Changes to a minibinder against a YqcC family protein

The target is a bacterial YqcC family protein, with this sequence: MTTRNPREQLEMIETELRHLGLLAGPIQPAEIVSSAFGMAAMSFEQWLVKVFLPRAYEASYKNQWPPQSQVGIAAIRNFDGQDEYASLVTLLCEFDQIAEAYSRQYATT

The starting minibinder is: MLDFDLLTLLAKLIYAYDDIYEEVKEDVDEMKKEKGGKSKFSEEERRFVEVFEKNYRWYKRIKKQ

Predicted structure:
């Protein structure tokens, strides 16, 4: 059994996003999206790069994790039938498990 | 109107900034009012509301720290 901390998992996700050509250059501060409609209109790939990645890194430094993280199941749906994204989907599923485990450990304090 | 993929929207909202949490809470409360309670929700709507509200309570706790 091999367990990474959330930040180590995010580093693997970042590497895969760069490999796929979805991310270039330094990670920018999270894009501010002011409404649920605006968030829904953003593509899943753009959301991963512009919102999820910077916000998740912030969460890793603050050790503040949501009790339920559902990025992996969303990735399965959004990348269904696209084999080139299989590694990214796996990494995102693993991230959810790691984040939820850390959330449970921290919530008791 | 939430005419979107609720599963994907839920994932996106969990990592959103504070203002989106409050907006979505208002939308959820309105949806419950329109449907007459959670017993009238589709399975997808029920899951969305349950997961979102759990994460909303967490968000409110960390915001008060």
């Amino acid at each position: 059994m091999t367990t990474r901390n959330p930040r180590e998992q995010l580093e693997m996700i970042e590497t895969e996003l760069r490999h796929l050509g979805l991310l270039a250059g330094p990670i920018q501060p999270a894009e501010i999206v002011s409404s649920a409609f605006g968030m829904a209109a953003m593509s899943f790939e753009q959301w991963l790069v512009k919102v999820f990645l910077p916000r998740a890194y912030e969460a890793s430094y603050k050790n503040q994790w949501p009790p339920q993280s559902q990025v992996g199941i969303a990735a399965i749906r959004n990348f269904d039938g696209q084999d080139e994204y299989a590694s990214l989907v796996t990494l995102l599923c693993e991230f959810d498990q790691i984040a939820e485990a850390y959330s449970r450990q921290y919530a008791t304090t | 109107m939430l005419d979107f993929d609720l599963l994907t929207l839920l994932a996106k909202l969990i990592y959103a900034y504070d203002d989106i949490y409050e907006e979505v809470k208002e939308d959820v409360d309105e949806m419950k009012k329109e449907k007459g309670g959670k017993s009238k929700f589709s399975e997808e709507e029920r899951r969305f509301v349950e997961v979102f509200e759990k994460n909303y309570r967490w968000y409110k706790r960390i915001k008060k720290q």

All structures here are predicted, and each effect comes from comparing computed interfaces, with nothing measured.

Predicted binding strength for the Lys12Arg, Tyr15Leu, Ile20Thr mutant seems level with the parent, the best binder so far. On the first helix, Arg12 keeps the lysine's hydrogen bonds to the target backbone at Met39 and Met42 and adds Ser43. Leu15 stays against target Phe52 and Pro66 but gives up the tyrosine's hydrogen bonds, while Thr20 only grazes target Val33. Gains and losses may cancel, and the parent stays.

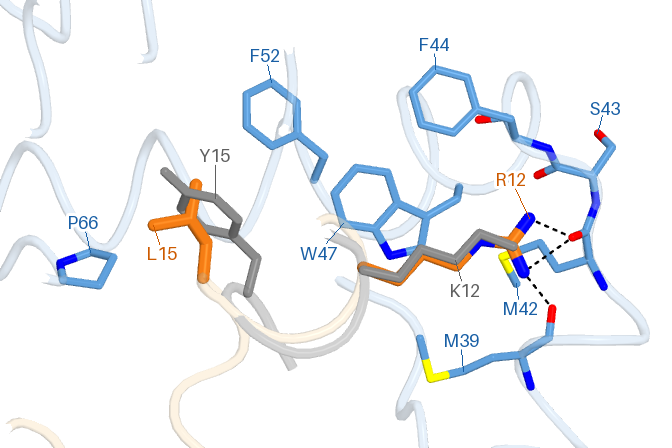
Tyr15Leu and Lys12Arg near Met39, Met42, Trp47 and Phe52, with old side chains gray, new ones orange and target residues blue. Only one of the repeated predictions is pictured each time, with dashes for its possible hydrogen bonds; only those that persist from model to model count as bonds in the text.

Versus the parent, the Leu10Phe mutant is probably the weaker binder in the model. Leu10, on the first helix, rests against target Gln70. The mutant cannot be placed reliably, so it is only an inference that a rigid ring fits here less well than leucine.

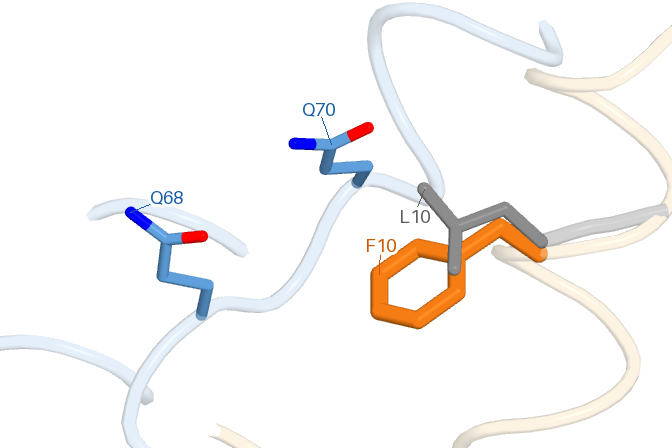
Leu10Phe with target Gln68 and Gln70.

The Asp19Phe mutant is predicted to bind no differently from the parent. Asp19, on the second helix, has no lasting contact with the target. The phenylalanine reaches target Ser34, but neighboring binder Ile20 lets go of that residue, so one contact seems to replace another.

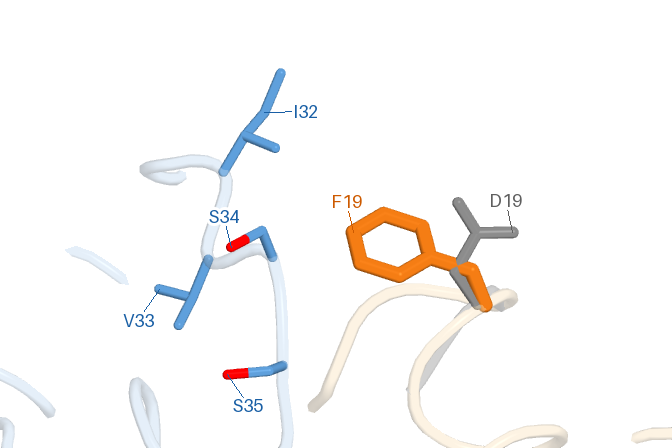
Asp19Phe beside the target loop from Ile32 to Ser35.

When Trp58Glu is introduced, the modelled complex is weaker. Trp58, on the third helix, lies along the target loop from Gln64 to Pro67 and hydrogen bonds to the Trp65 backbone. The mutant's position is uncertain, but aromatic rings stack well on proline, and a small charged glutamate would probably cover this surface poorly.

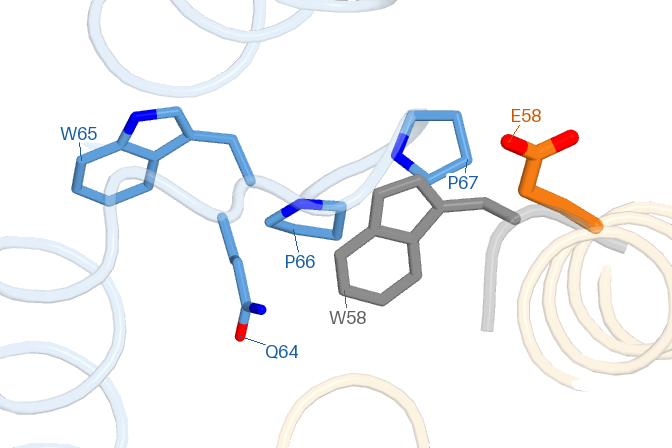
Trp58Glu with target Gln64, Trp65, Pro66 and Pro67.

Between the parent and the Asp5Ala, Leu7Met, Tyr15Gln mutant, the better predicted binder is the parent. There, Asp5 forms a salt bridge with target Arg77, Leu7 touches target Ile73, Ala74 and Arg77, and Tyr15 sits among target Trp47, Phe52, Pro66 and Val71. No dependable arrangement emerges for the mutant. Removing the charge pair or putting a polar amide in a hydrophobic pocket could each be costly.

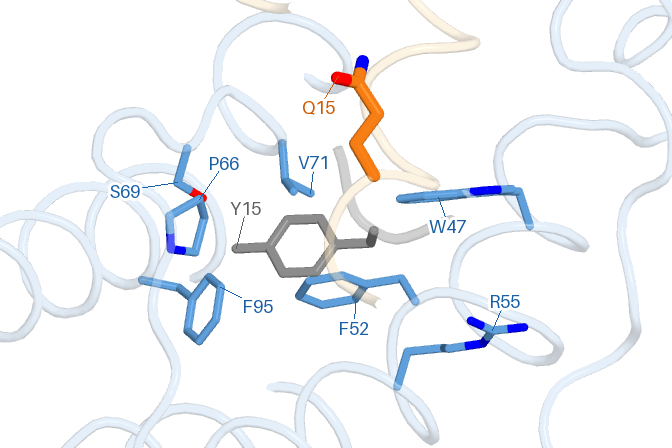
Tyr15Gln among target Trp47, Phe52, Pro66 and Val71.

It would seem that Leu9Arg, Glu23Met and Val51Glu together leave predicted affinity far lower. In the parent, Leu9 touches target Ala40, Glu23 hydrogen bonds to the backbone of target Ala36, and Val51 lies against target Gln68 and Gln70. Two nonpolar contacts become charged and a hydrogen-bonding carboxylate disappears, but with the mutant's placement unresolved, no single change can be blamed.

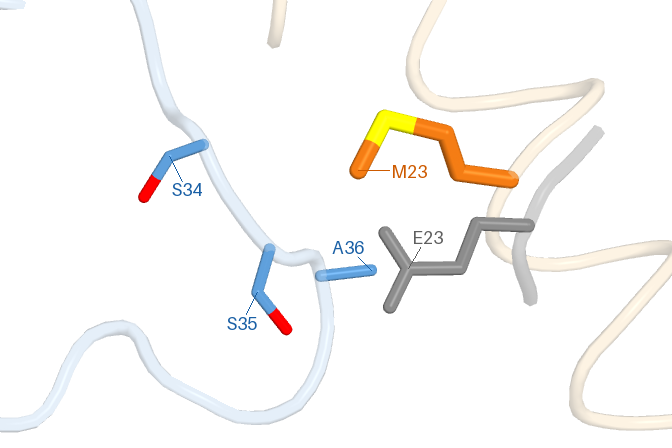
Glu23Met near target Ser34, Ser35 and Ala36.

Computed binding strength for the Phe4Ile mutant seems level with the parent. Phe4, in the binder's N-terminal loop, covers target Phe37 and Ala40, whereas isoleucine only brushes Ala40. Binder Thr8 picks up target Phe44, which may compensate. The ring appears dispensable, though the change is not kept.

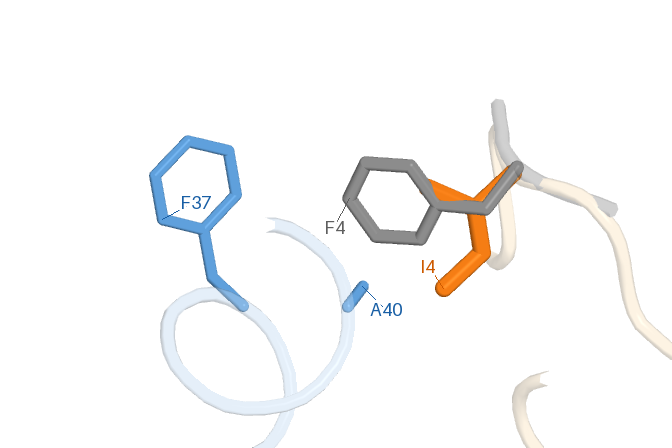
Phe4Ile with target Phe37 and Ala40.

Versus the parent, the Tyr17Phe mutant is expected to be an equally good binder. Tyr17, in the loop after the first helix, touches target Ala30, Ile32 and Arg55. Phenylalanine retains only Arg55, suggesting that the hydroxyl and the other contacts add little.

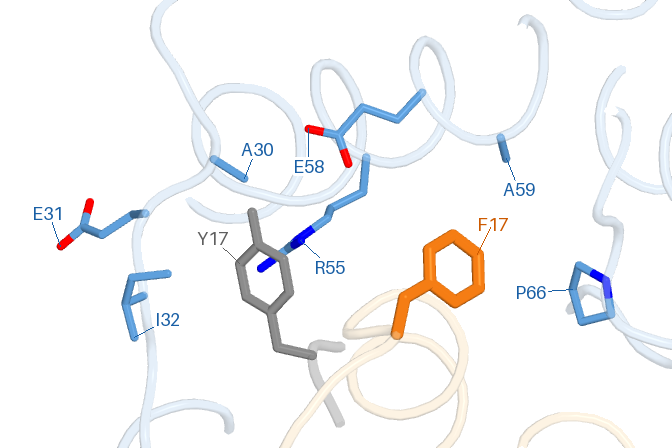
Tyr17Phe near target Ala30, Ile32 and Arg55.

The Leu7Ile, Asp19Phe, Val51Ile mutant is a stronger predicted binder than the parent. Ile7 keeps target Ile73, Ala74 and Arg77, and Ile51 keeps target Gln68 and Gln70. Phe19 now spans target Ile32, Val33 and Ser34, although binder Glu44 loses its salt bridge to Arg77. Closer nonpolar packing may explain the gain, but Asp19Phe alone was neutral, so credit belongs to the set. All three changes go into the new parent.

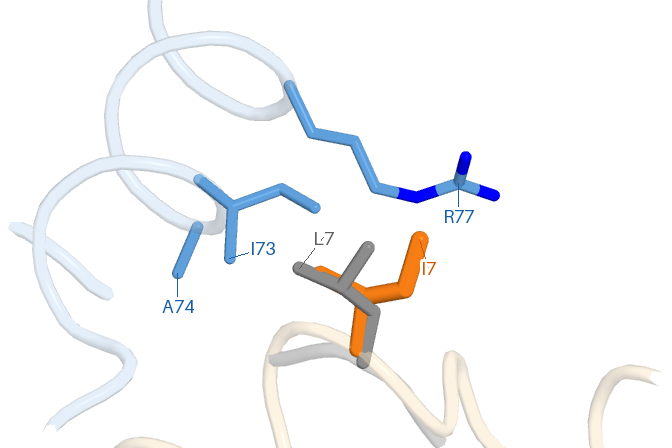
Leu7Ile against target Ile73, Ala74 and Arg77.

When Asn55Tyr is introduced, the predicted complex is much weaker. Binder Asn55, on the third helix, touches target Pro67 and hydrogen bonds to the Gln68 backbone. The model finds no trustworthy fit for the mutant. Tyrosine is plausibly too long to make that bond and too bulky to sit so near the loop.

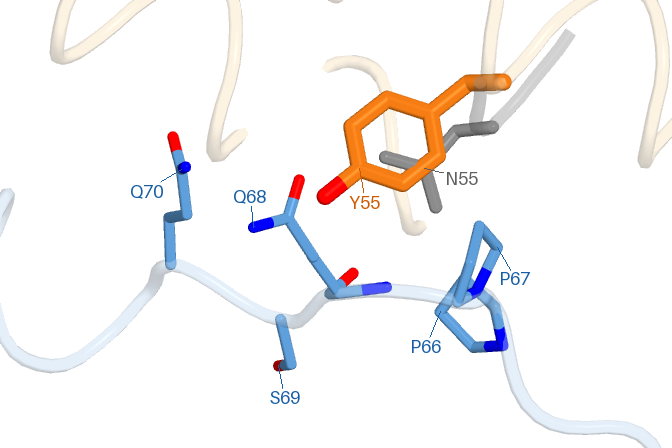
Asn55Tyr beside the target loop from Pro66 to Gln70.

Of the parent and the Thr8Ser, Leu13Glu, Ala16Trp mutant, the better computed binder is the parent, by a wide margin. Thr8 hydrogen bonds to target Asn78, Leu13 touches target Ala36, and the Ala16 backbone bonds to target Arg55. How the mutant would sit is unclear. Serine retains a hydroxyl, so the new charge at 13 and the bulk at 16 are likelier suspects, though neither is isolated.

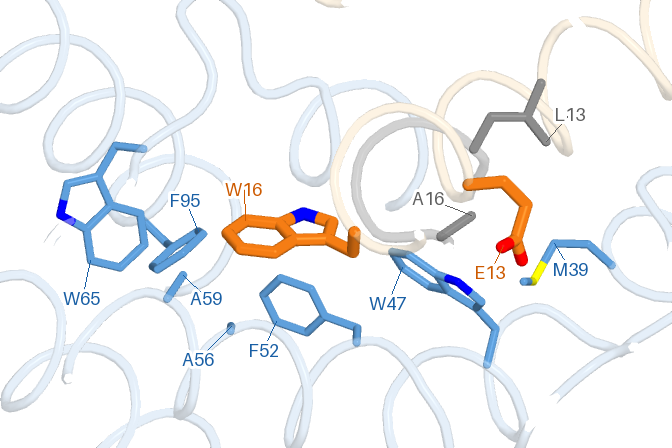
Ala16Trp and Leu13Glu, laid onto the parent's pose, with target Met39, Trp47, Phe52 and Trp65.

It would seem that Tyr15Trp leaves modelled affinity where it was. Tryptophan keeps target Trp47, Phe52 and Pro66 and the hydrogen bond to Ser69, and extends to Ala56, Ala59, Trp65 and Phe95, while leaving Val71. The pocket apparently accepts a larger ring without rewarding it, and Tyr15 remains.

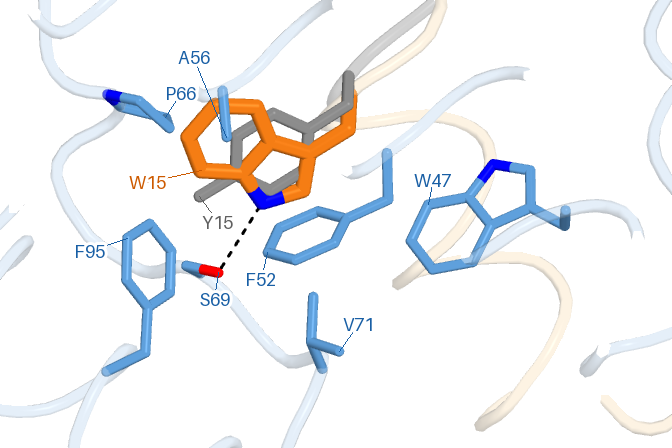
Tyr15Trp among target Trp47, Phe52, Pro66 and Phe95.

Predicted binding strength for the Leu13Val mutant seems higher than for the parent. Leu13, on the first helix, touches target Ala36, while the shorter valine has no consistent partner, and binder Leu9 also leaves target Ala40. These contacts do not explain the gain. Val13 is carried forward.

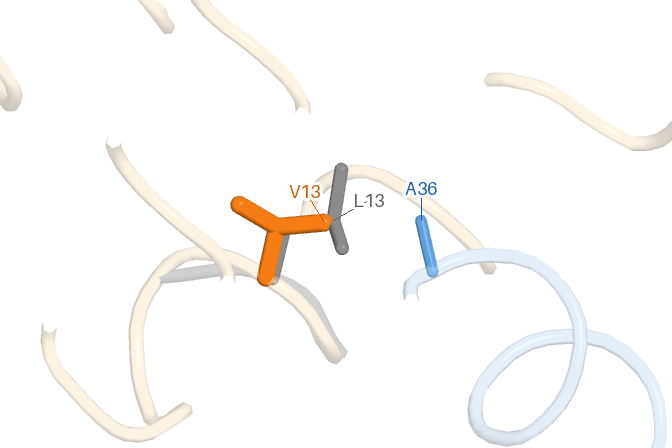
Leu13Val with target Ala36.

Versus the parent, the Tyr17Lys mutant is probably just as good a binder in the model. Tyr17 here touches target Ala30, Ile32 and Arg55 and hydrogen bonds to the Ala30 backbone. Lysine gives this up and puts a positive charge near Arg55, while binder Leu9 regains target Ala40. As with phenylalanine, position 17 appears forgiving.

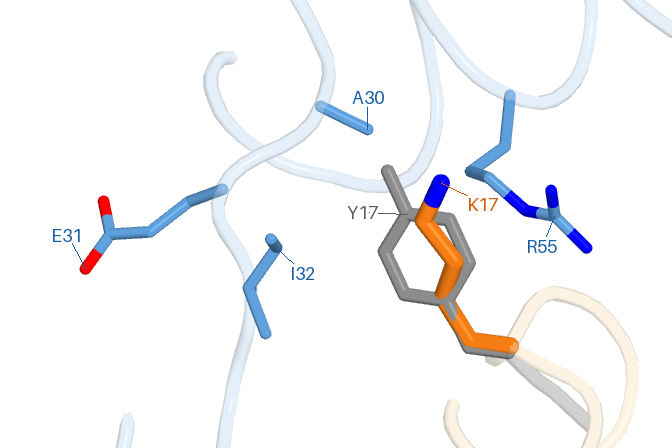
Tyr17Lys near target Ala30, Glu31, Ile32 and Arg55.

The Tyr15Trp, Tyr17Lys, Ile62Lys mutant is computed to be no different from the parent in binding. Trp15 again spreads across the pocket, and Lys17 again approaches the like charge of target Arg55. On the third helix, Lys62 touches target Gln64 as isoleucine does, perhaps through its aliphatic stem. The parent is retained.

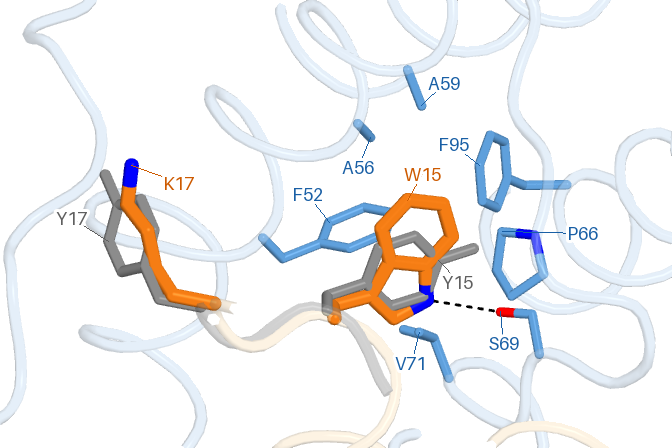
Tyr15Trp and Tyr17Lys with target Phe52, Ala56, Pro66 and Phe95.

When Tyr17Lys, Ile20Asp and Ile62Lys are introduced, the predicted complex is far weaker. Lys17 lies against target Ala30, Ile32 and Arg55, and Lys62 scarcely reaches Gln64. Ile20, on the second helix, rests on target Ser35, but aspartate only skims Val33, Ser34 and Met39, and binder Phe19 loses Ile32 and Val33. Both lysines were tolerated in the preceding mutant, which points to Asp20, possibly because its charge is poorly accommodated beside this loop.

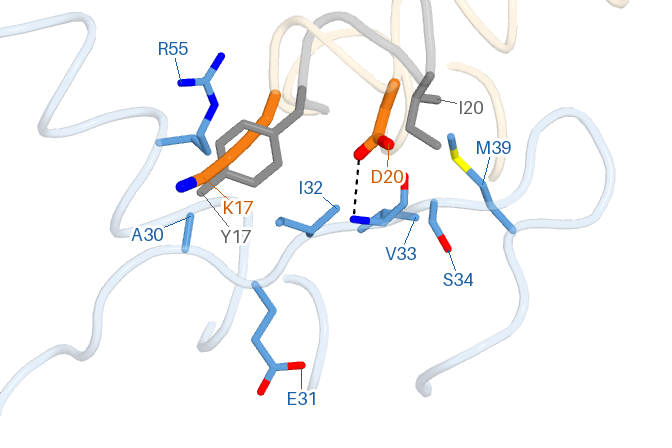
Tyr17Lys and Ile20Asp near target Ile32, Val33, Ser34 and Arg55.

Between the parent and the Ala11Arg mutant, the stronger predicted binder is the parent, by far. Ala11, on the first helix, sits against target Gln70, while arginine finds no stable partner and the binder shifts. Binder Asp5 loses its salt bridge to target Arg77, which Glu44 takes up, and Ile7 leaves target Ile73. There is probably too little room for a long charged side chain.

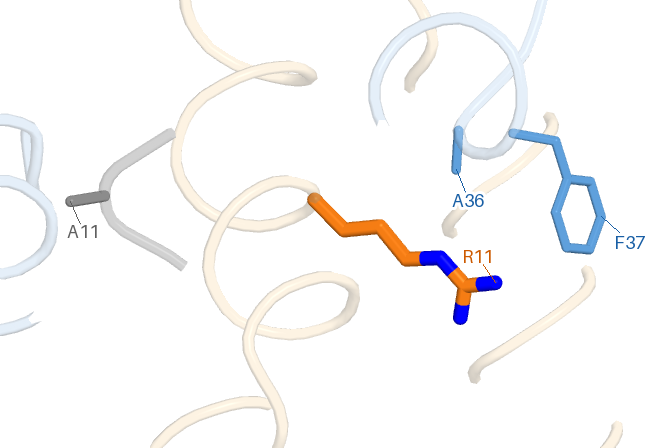
Ala11Arg, with the old binder laid onto the new pose, and target Ala36 and Phe37.

It would seem that Tyr15Trp, Tyr17Lys and Ile20Asp together leave computed affinity lower. Trp15 fills its pocket and Lys17 gains a salt bridge to target Glu58, but Asp20 hardly meets target Ser34, and Phe19 again loses target Ile32 and Val33. The first two changes were tolerated together earlier, so suspicion returns to Asp20. Since threonine was accepted in the first mutant, charge may matter more here than size.

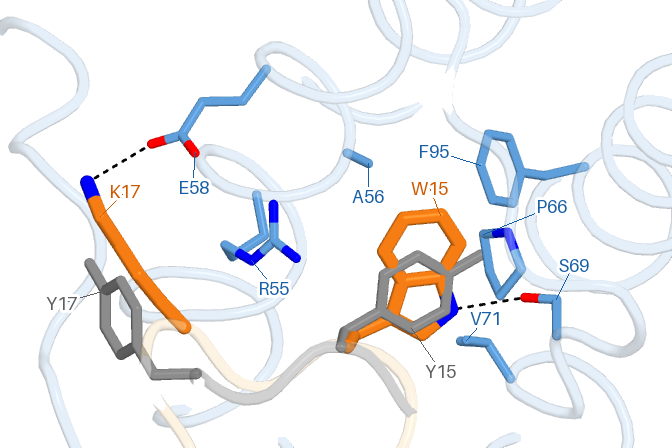
Tyr15Trp and Tyr17Lys with target Arg55, Glu58, Pro66 and Phe95.

Modelled binding strength for the Leu2Tyr mutant seems higher than for the parent. In the N-terminal loop, Leu2 touches target Phe37, while tyrosine lies on Ala36. Farther away, binder Tyr15 gains target Ser69 and Phe95 contacts but loses its backbone bond to Arg55, and Tyr17 trades target Ala30 for Ala59. The benefit may come from this resettling as much as from the ring itself. Tyr2 is kept.

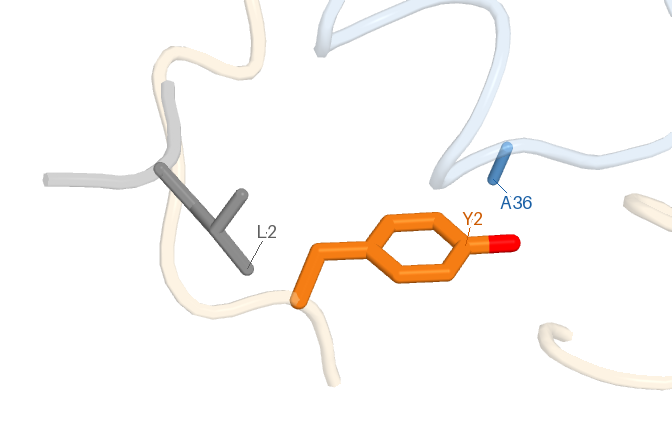
Leu2Tyr, with the old binder laid onto the new pose, and target Ala36.

The best design overall carries Leu2Tyr, Leu7Ile, Leu13Val, Asp19Phe and Val51Ile. It is predicted to bind far better than the start, with a confidently modelled interface: MYDFDLITLLAKVIYAYDFIYEEVKEDVDEMKKEKGGKSKFSEEERRFVEIFEKNYRWYKRIKKQ

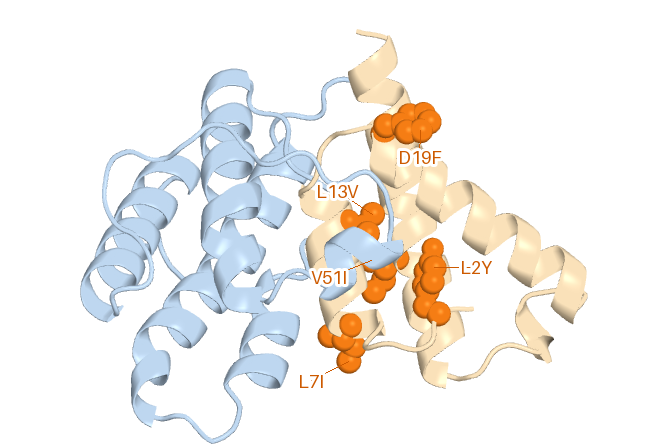
The final complex, with the target pale blue, the binder pale orange and side chains that differ from the start as orange spheres.

For this target, the predictions favor a binder that fills the pocket around Trp47, Phe52 and Pro66 and lies close along the loop from Gln64 to Gln70. Binder position 15 suits a large hydrophobic residue, with tyrosine and tryptophan doing equally well. Against the loop, the preferred binder residues are leucine at 10, a small alanine at 11, a hydrogen-bonding asparagine at 55 and a broad tryptophan at 58. Lys12 bonds to the target backbone, while Asp5 and Thr8 supply partners for target Arg77 and Asn78, though none of these three was tested alone.

The predictions also favor tyrosine at binder position 2, valine at 13, and Ile7, Phe19 and Ile51 as a group, although Val13 and Phe19 have no steady contact in the final model. Positions 4, 17 and 62 tolerate the substitutions tried. They disfavor extra bulk at 10, 11 and 55, glutamate at 58 and probably aspartate at 20. Additional contacts alone do not reliably raise predicted affinity.